The binder covers a mixed surface on the ADP-ribose pyrophosphatase YjhB, a NUDIX family protein from Chloroflexota. One face of a helix presents both aliphatic and charged side chains, and the loops around it supply prolines, glutamines and exposed backbone. A minibinder of 63 residues lays three β-strands across this surface. All structures and binding effects described here come from computational models, and none is an experimental measurement.

Target sequence: MIRHFTVSAFVSTTEATLLHWHAKNQMWLPPGGHVEANEDTIQAAHREVLEETGLTVAILPTAPPFDYAEPPQLPAPVTIMVEDIAEHPVDGRHQHIDSIYFTRPQPPEQPIQEGWAWVSAEALRANTPLSASEGAPAVEIAEDVRVLGLASIERAAEPR

Starting binder sequence: KKKKMKVYSVEVDGIIVTVQAFIEGGKYKAYAIGYSPYDEEKAKKLAEEIKEKALEEFKKENQ

The predicted pose of the binder on its target:
Amino acid sequence: MIRHFTVSAFVSTTEATLLHWHAKNQMWLPPGGHVEANEDTIQAAHREVLEETGLTVAILPTAPPFDYAEPPQLPAPVTIMVEDIAEHPVDGRHQHIDSIYFTRPQPPEQPIQEGWAWVSAEALRANTPLSASEGAPAVEIAEDVRVLGLASIERAAEPR
Amino acid sequence: KKKKMKVYSVEVDGIIVTVQAFIEGGKYKAYAIGYSPYDEEKAKKLAEEIKEKALEEFKKENQ
């Protein structure tokens, strides 16, 4: 089984999380993508958020670091998921091992690239279908994205 | 959106800085975040320097 390592970085305020319509996958997704050969998962999270949304962000710690000096610690992912990827022409069926991070915009007010929508906690709880554009069909947000998106909003509301 | 924006990242001495430069309300602005697992204070100082340089370069590109 071929495995690729990816990150998903939820970008949230105290009220909403940032999602876009991913035309290729036909679903609402947070920022994310593959971890490249010369980067760690935090570098990938910052890069993917910046490239896709234009935002600079702070990674929100999942837990306090362990009390030791060396080696340096990276922020831990909130969770790690296994995603089965449909058949690929070269790789066939494969898996993404996806490390999940919660972030907030830093600074809080920044311009965002086109195609991104702030989805409220209320819409996530209600499972409100969303349309990518006027006239496009409304599509529900997948359960994992709704659960993690809500958790990310709640985390962004916490001090530190 | 109607705002002109440029984003990029740079790596200097193992420190990665993500940069956003843009025009808002007729004014040039920039933000930068420095990331380092080894030296957070150095990353912060480098980000400030890169932000200032990015702002100057972005102004020149748009004149």
């Amino acid at each position: 089984m071929i495995r690729h390592f990816t990150v998903s970085a939820f970008v949230s305020t105290t009220e909403a999380t940032l999602l876009h319509w991913h035309a290729k996958n036909q679903m609402w997704l947070p920022p994310g993508g593959h971890v490249e050969a010369n980067e760690d998962t935090i570098q990938a999270a910052h890069r993917e958020v910046l490239e896709e949304t234009g935002l600079t962000v702070a990674i929100l710690p999942t837990a306090p670091p362990f009390d030791y000096a060396e080696p340096p610690q990276l922020p831990a992912p909130v969770t790690i998921m296994v995603e089965d990827i449909a058949e690929h022409p070269v790789d066939g069926r494969h898996q993404h091992i996806d490390s999940i991070y919660f972030t907030r915009p830093q600074p809080p007010e920044q311009p965002i690239q086109e195609g991104w929508a702030w989805v409220s906690a209320e819409a996530l709880r209600a499972n409100t279908p969303l349309s990518a554009s006027e006239g496009a069909p409304a599509v529900e947000i997948a359960e994992d994205v709704r659960v993690l998106g809500l958790a990310s909003i709640e985390r962004a509301a916490e001090p530190r | 959106k109607k705002k002109k924006m440029k984003v990029y990242s740079v790596e200097v001495d193992g420190i990665i800085v993500t940069v956003q430069a843009f025009i808002e309300g007729g004014k040039y602005k920039a933000y930068a975040i420095g990331y380092s697992p080894y030296d957070e204070e150095k990353a912060k100082k480098l980000a400030e320097e890169i932000k200032e340089k990015a702002l100057e370069e972005f102004k020149k590109e748009n004149q």

In the starting complex, the binder's first strand reaches the target helix at Leu50 and a target loop at Pro111. Its second strand runs from target Gln43 and His46 to Gly54 and Pro111. The third strand and the loop after it extend from target Gln110, past Thr56, to Leu74 and Pro72.

Each variant carries one mutation in the binder and is compared with the incumbent, the best design up to that point. The starting design is the first incumbent.

## Met5→Leu

Binder Met5, on the first strand, rests against target Pro111 and Gln113. With leucine in its place, the variant is predicted to bind worse, and methionine stays. Leu5 only grazes target Pro111, Ile112 and Gln113, although binder Gln20 gains packing and a hydrogen bond with target Gln110. The likely reason is shape: a flexible, unbranched side chain can follow this loop more closely than a shorter, branched one.

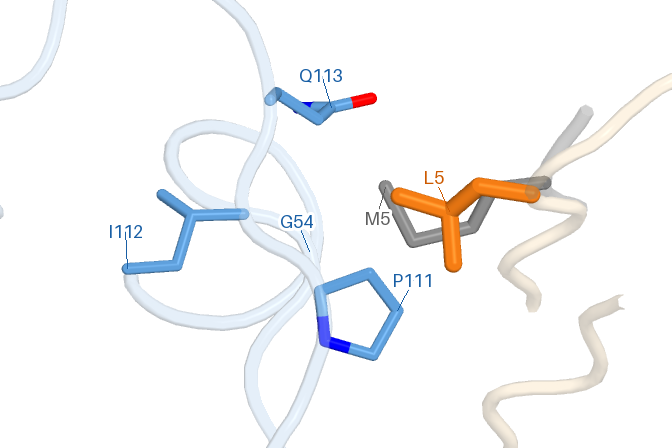
Met5→Leu, with the old side chain in gray, the new one in orange, and target Gly54, Pro111, Ile112 and Gln113 in blue. Throughout, dashed lines are the polar contacts of just the one model drawn; the description keeps to bonds found in a majority of the models.

## Tyr31→Ile

On the third strand, binder Tyr31 lies against target Pro107 and Gln110. Predicted affinity decreases sharply when it becomes isoleucine, and the mutation is dropped. The variant has no reliable modelled placement on the target. Aromatic rings often stack well on proline, so the loss of a broad, flat face is a plausible cause.

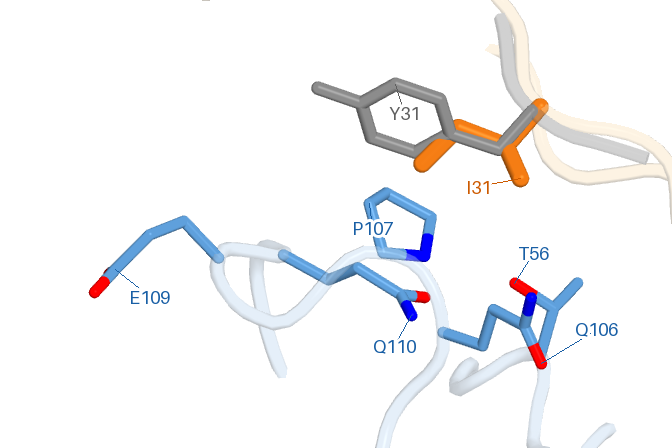
Tyr31→Ile laid onto the incumbent's pose, near target Gln106, Pro107 and Gln110.

## Gln20→His

Binder Gln20, on the second strand, hydrogen-bonds to the backbone of target Gly54 and Pro111 and also leans on that proline. Histidine here is computed to be strongly unfavorable, so glutamine remains. No well-defined complex emerges. The glutamine amide can donate and accept hydrogen bonds at the end of a flexible arm, and a rigid imidazole probably cannot bridge the two target loops with the same geometry.

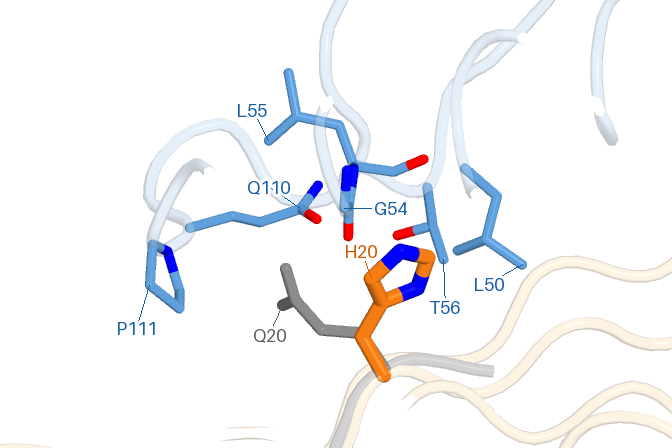
Gln20→His superposed on the incumbent's pose, with target Gly54, Gln110 and Pro111.

## Gly14→Asp

Binder Gly14 sits in the loop between the first two strands and makes no lasting contact with the target. The aspartate variant is predicted to bind far better and becomes the incumbent. Asp14 has no steady partner either. Elsewhere, binder Tyr35 gains contact with target Asp40, while binder Pro37 leaves target Leu74. These shifts do not explain so large an effect. Aspartate is common in tight turns and less flexible than glycine, so it may help hold the strands in a suitable arrangement.

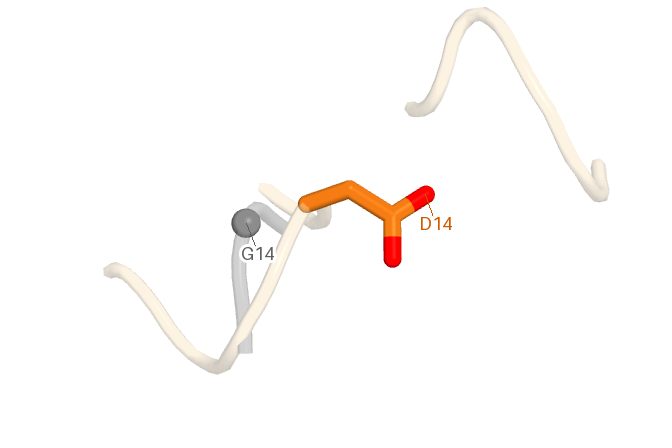
Gly14→Asp, with no target residue close enough to be drawn.

## Glu11→Lys

Lysine reverses the charge of binder Glu11, a first-strand residue with no persistent target contact. Predicted affinity increases, and the mutation is carried forward with Asp14. Lys11 lies along target Glu39 and forms a salt bridge with it, which probably outweighs the nearby like charge of target Arg47.

Other contacts shift too. Binder Gln20 gains a hydrogen bond to target Gln110, and binder Tyr35 and Pro37 settle onto target Leu74, with the tyrosine giving up target Asp40 and Gln43.

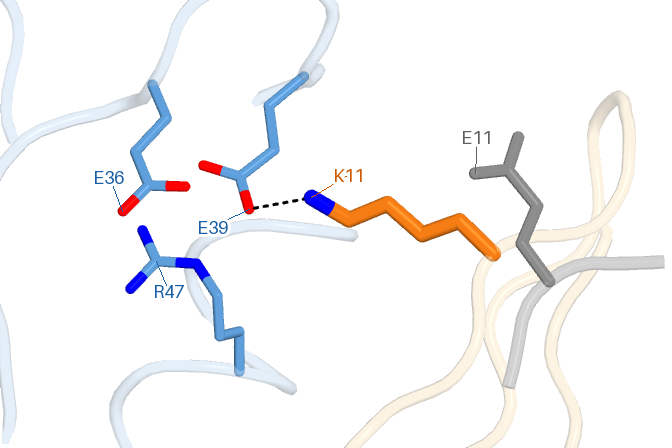
Glu11→Lys beside target Glu36, Glu39 and Arg47.

## Tyr8→Ile

Binder Tyr8, also on the first strand, only brushes target Leu50. Its replacement by isoleucine is computed to be favorable, and the incumbent now carries Ile8, Lys11 and Asp14. The new side chain meets target Leu50 just as lightly. Binder Lys11 adds a salt bridge to target Glu36, and binder Tyr35 loses contact with target His46. The benefit seems indirect, perhaps a small adjustment of the strand that bears the lysine.

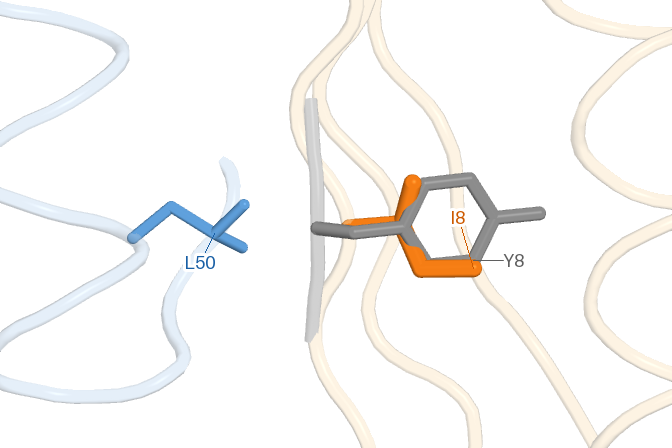
Tyr8→Ile with target Leu50.

## Ala32→His

Binder Ala32 lies between two interface residues of the third strand and has only marginal contact with target Thr56. With histidine there, the design is predicted to bind much worse and is set aside. Its position on the target is uncertain. Side chains alternate between the faces of a strand, so this one probably points into the binder's own core, where a ring may not fit.

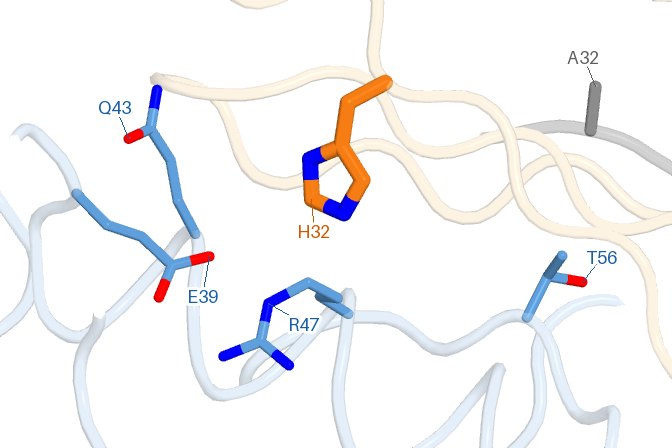
Ala32→His laid onto the incumbent's pose, with target Glu39, Gln43, Arg47 and Thr56.

## Asp14→Thr

In the incumbent, the binder's loop residue Asp14 just reaches target Gln43. Changing it to threonine brings a large decrease in predicted affinity, and aspartate is retained. There is no dependable complex from which to read contacts. A β-branched residue is poorly suited to some turn conformations that aspartate adopts readily, which would fit a structural role for this position.

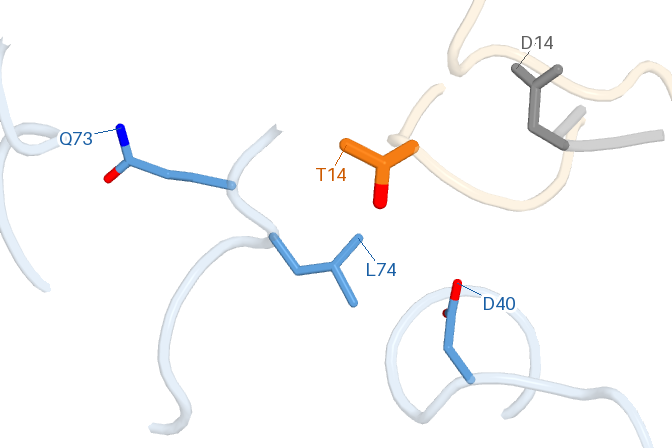
Asp14→Thr overlaid on the incumbent's pose, with target Asp40, Gln73 and Leu74.

## Pro37→Trp

Binder Pro37, in the loop after the third strand, sits against target Leu74. Tryptophan is computed to be highly unfavorable and is not kept. The variant finds no convincing binding orientation. The mutation both removes proline's restraint on the backbone and adds a large ring, and either change could unsettle this edge of the interface.

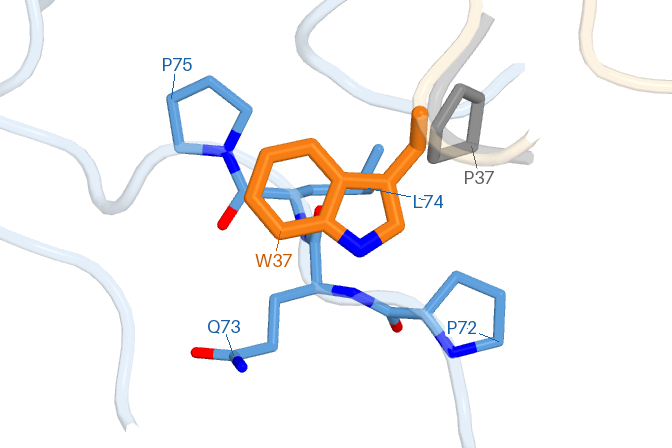
Pro37→Trp placed on the incumbent's pose, beside target Pro72, Gln73, Leu74 and Pro75.

## Ser9→Ala

From the first strand, binder Ser9 makes glancing contact with target Arg47, Leu50 and Glu51. Predicted affinity is essentially unchanged with alanine, so the incumbent keeps serine. Ala9 packs against target Arg47. The hydroxyl apparently contributes little, and either small side chain fits beside the helix.

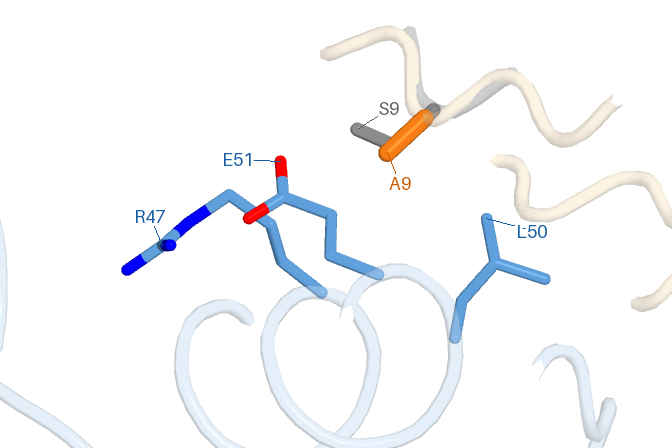
Ser9→Ala with target Arg47, Leu50 and Glu51.

## Ile15→Asn

Binder Ile15, early in the second strand, scarcely meets target Gln43. The asparagine variant is predicted to bind far worse, and isoleucine stays. The modelled complex is unreliable, and so faint an original contact cannot account for the loss. More likely, a hydrophobic, strand-favoring residue supports the binder's fold here in a way that a polar amide does not.

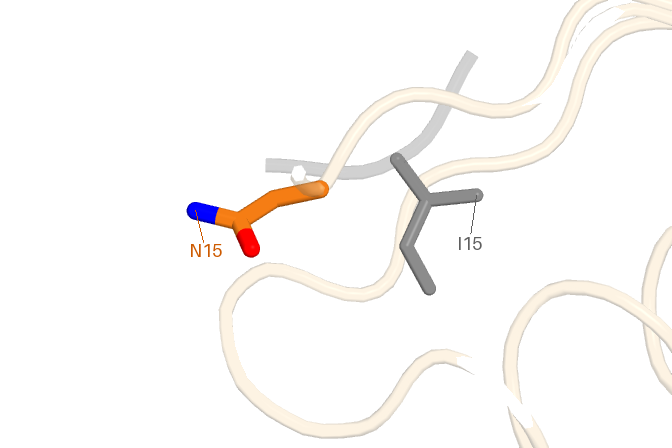
Ile15→Asn laid onto the incumbent's pose, with no target residue near enough to be drawn.

## Met5→Trp

Binder Met5 now touches target Pro111, Ile112 and Gln113. When tryptophan takes its place, predicted affinity decreases, and the incumbent stands. Of those partners Trp5 keeps only Gln113, and binder Val7 loses its contact with target Gly54. The rigid indole seems unable to mold itself to the loop, so a larger side chain yields less complete packing.

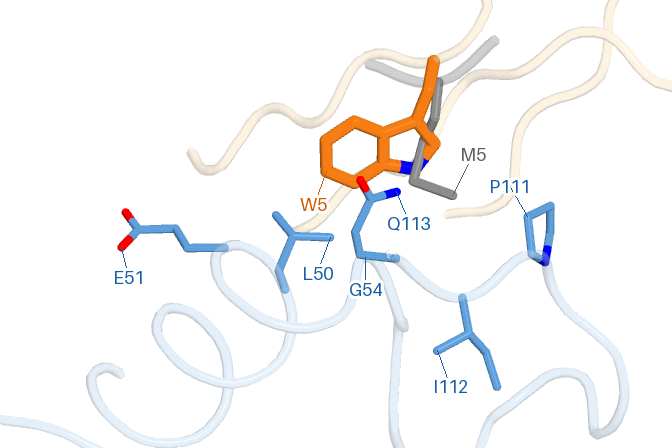
Met5→Trp among target Gly54, Pro111, Ile112 and Gln113.

## Ile33→Val

Binder Ile33, on the third strand, contacts target Thr56 and Gln106. Shortening it to valine is computed to be about neutral, and the mutation is not adopted. Val33 holds both partners, while binder Tyr35 regains target His46. The β-branched portion common to both residues probably supplies most of the useful packing.

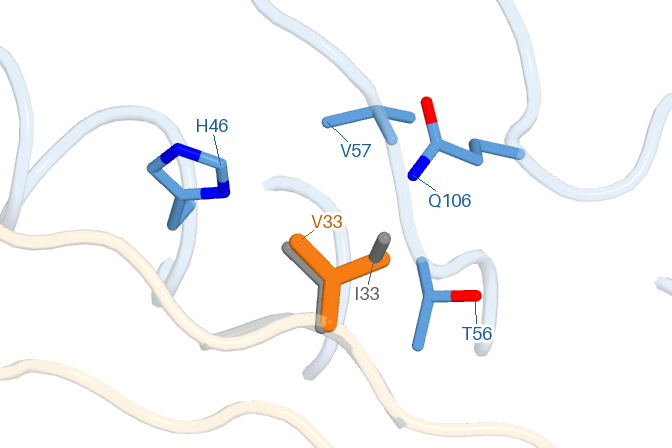
Ile33→Val with target His46, Thr56, Val57 and Gln106.

## Ile8→Met

Methionine replaces binder Ile8, whose contact with target Leu50 is slight. The variant is predicted to bind about as well as the incumbent, which keeps isoleucine. Met8 likewise only skims that leucine. Both nonaromatic hydrophobic residues thus appear to suit the position better than tyrosine, with no need for β-branching, though their target contacts do not reveal why.

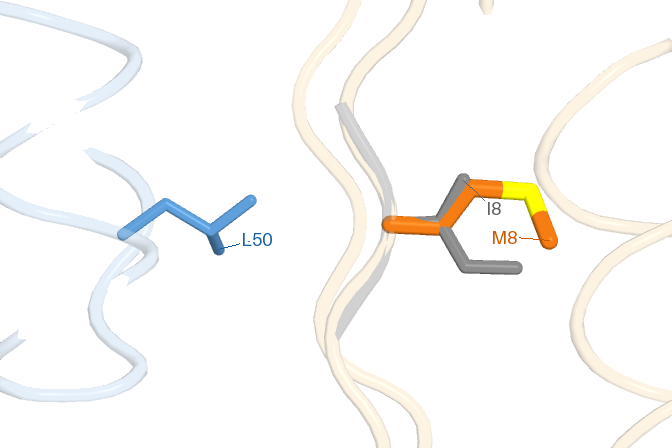
Ile8→Met with target Leu50.

## Ile16→Leu

On the second strand, binder Ile16 rests on Gln43 and His46 of the target helix. Its isomer leucine leaves predicted affinity much the same, and isoleucine remains. Leu16 keeps only the glutamine contact, but binder Tyr35 now touches both helix residues. Binder Lys11 trades its salt bridges for a hydrogen bond to the backbone of target Asn38 and moves clear of target Arg47. These gains and losses may roughly cancel.

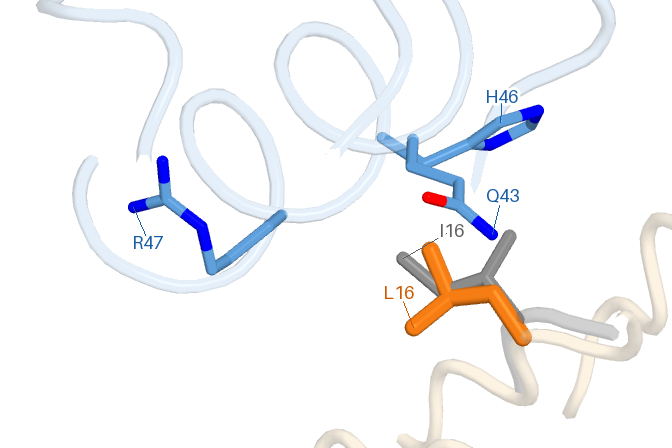
Ile16→Leu beside target Gln43, His46 and Arg47.

## Phe22→Arg

Binder Phe22, farther along the second strand, lies against target Pro111. Arginine is computed to be very unfavorable, and the variant is discarded. The binder shifts on the target, with Arg22 hydrogen-bonding to the backbone of target Gly54. Binder Met5 loses target Pro111, and binder Val7 moves from target Leu50 and Gly54 to Glu51. Binder Ile16 reaches target Glu39, while binder Gln20 bonds to the backbone of target Leu50. The new contacts apparently cannot replace the nonpolar packing around the proline.

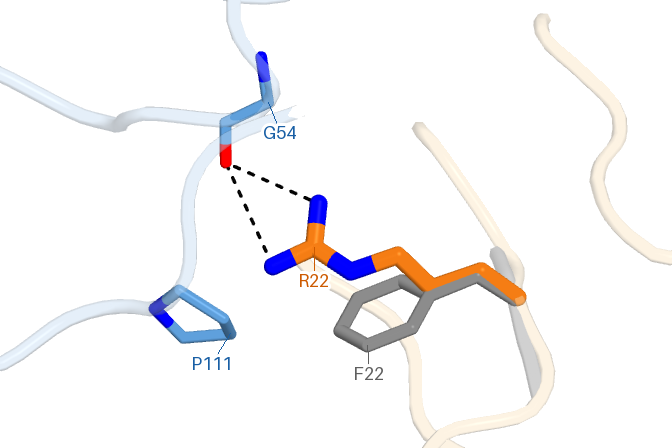
Phe22→Arg, with the old binder laid onto the new pose, near target Gly54 and Pro111.

## Ile16→Phe

Phenylalanine puts a ring where binder Ile16 meets target Gln43 and His46. Predicted affinity decreases steeply, leaving the incumbent in place. The variant cannot be placed on the target with any certainty. Since leucine is tolerated, the likely limit is size and shape, with room against the helix for a medium aliphatic group but not for a phenyl ring.

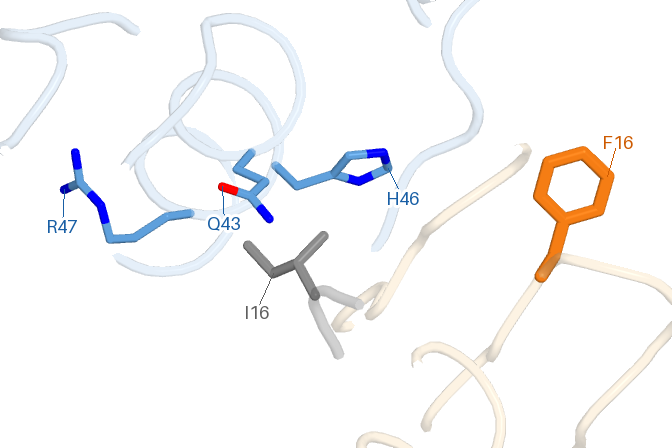
Ile16→Phe superposed on the incumbent's pose, with target Gln43, His46 and Arg47.

## Met5→Tyr

Tyrosine replaces binder Met5 at its contact with target Pro111, Ile112 and Gln113. This variant is predicted to bind worse, so methionine is kept. Tyr5 packs against target Gln113 and hydrogen-bonds to it, but loses the proline and isoleucine. A hydrogen bond at the surface must compete with water and probably does not repay that loss. Leucine, tryptophan and tyrosine all loosen the contact with target Pro111.

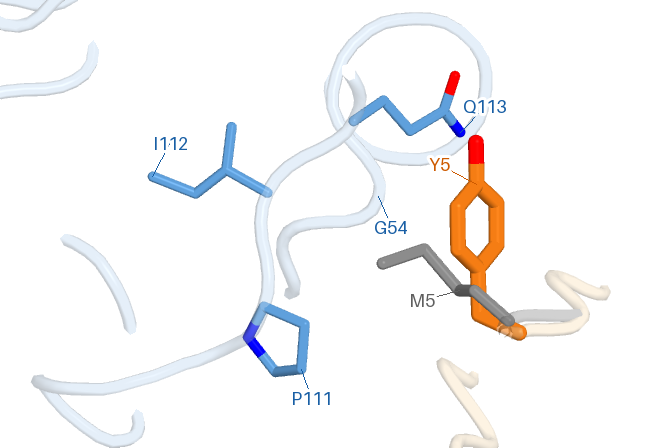
Met5→Tyr with target Gly54, Pro111, Ile112 and Gln113.

## What the predictions favor

The best design overall combines Tyr8→Ile, Glu11→Lys and Gly14→Asp. It is predicted to bind far better than the starting design, and its interface is modelled with confidence.

Final binder sequence: KKKKMKVISVKVDDIIVTVQAFIEGGKYKAYAIGYSPYDEEKAKKLAEEIKEKALEEFKKENQ

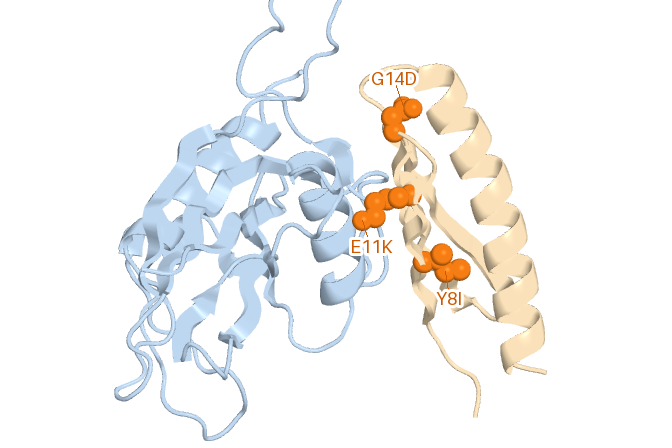
The whole final complex, with the target in pale blue, the binder in pale orange and the side chains that differ from the start as orange spheres.

The predictions favor a sheet that fits closely around the target's loop prolines. At target Pro111, this means a flexible methionine at binder position 5, a phenylalanine at 22, and a glutamine at 20 that bonds to the backbone of two target loops. Binder Tyr31 provides an aromatic face for target Pro107, and binder Pro37 is preferred to tryptophan beside target Leu74.

Along the target helix, the predictions favor a medium aliphatic residue at binder position 16 and a lysine at 11, within reach of target Glu36 and Glu39. Serine or alanine serves at binder position 9, and isoleucine or valine at 33. Binder Val7, Thr18, Tyr35 and Tyr38 complete the interface, though no variant tests them. Binder positions with little target contact also matter, with a predicted preference for aspartate at 14, isoleucine or methionine at 8, isoleucine at 15 and alanine at 32.

The binder changes to avoid, according to these predictions, are bulky rings at 16, 32 and 37, leucine or large aromatics at 5, histidine at 20, threonine or glycine at 14, asparagine at 15, and loss of the aromatic rings at 22 and 31.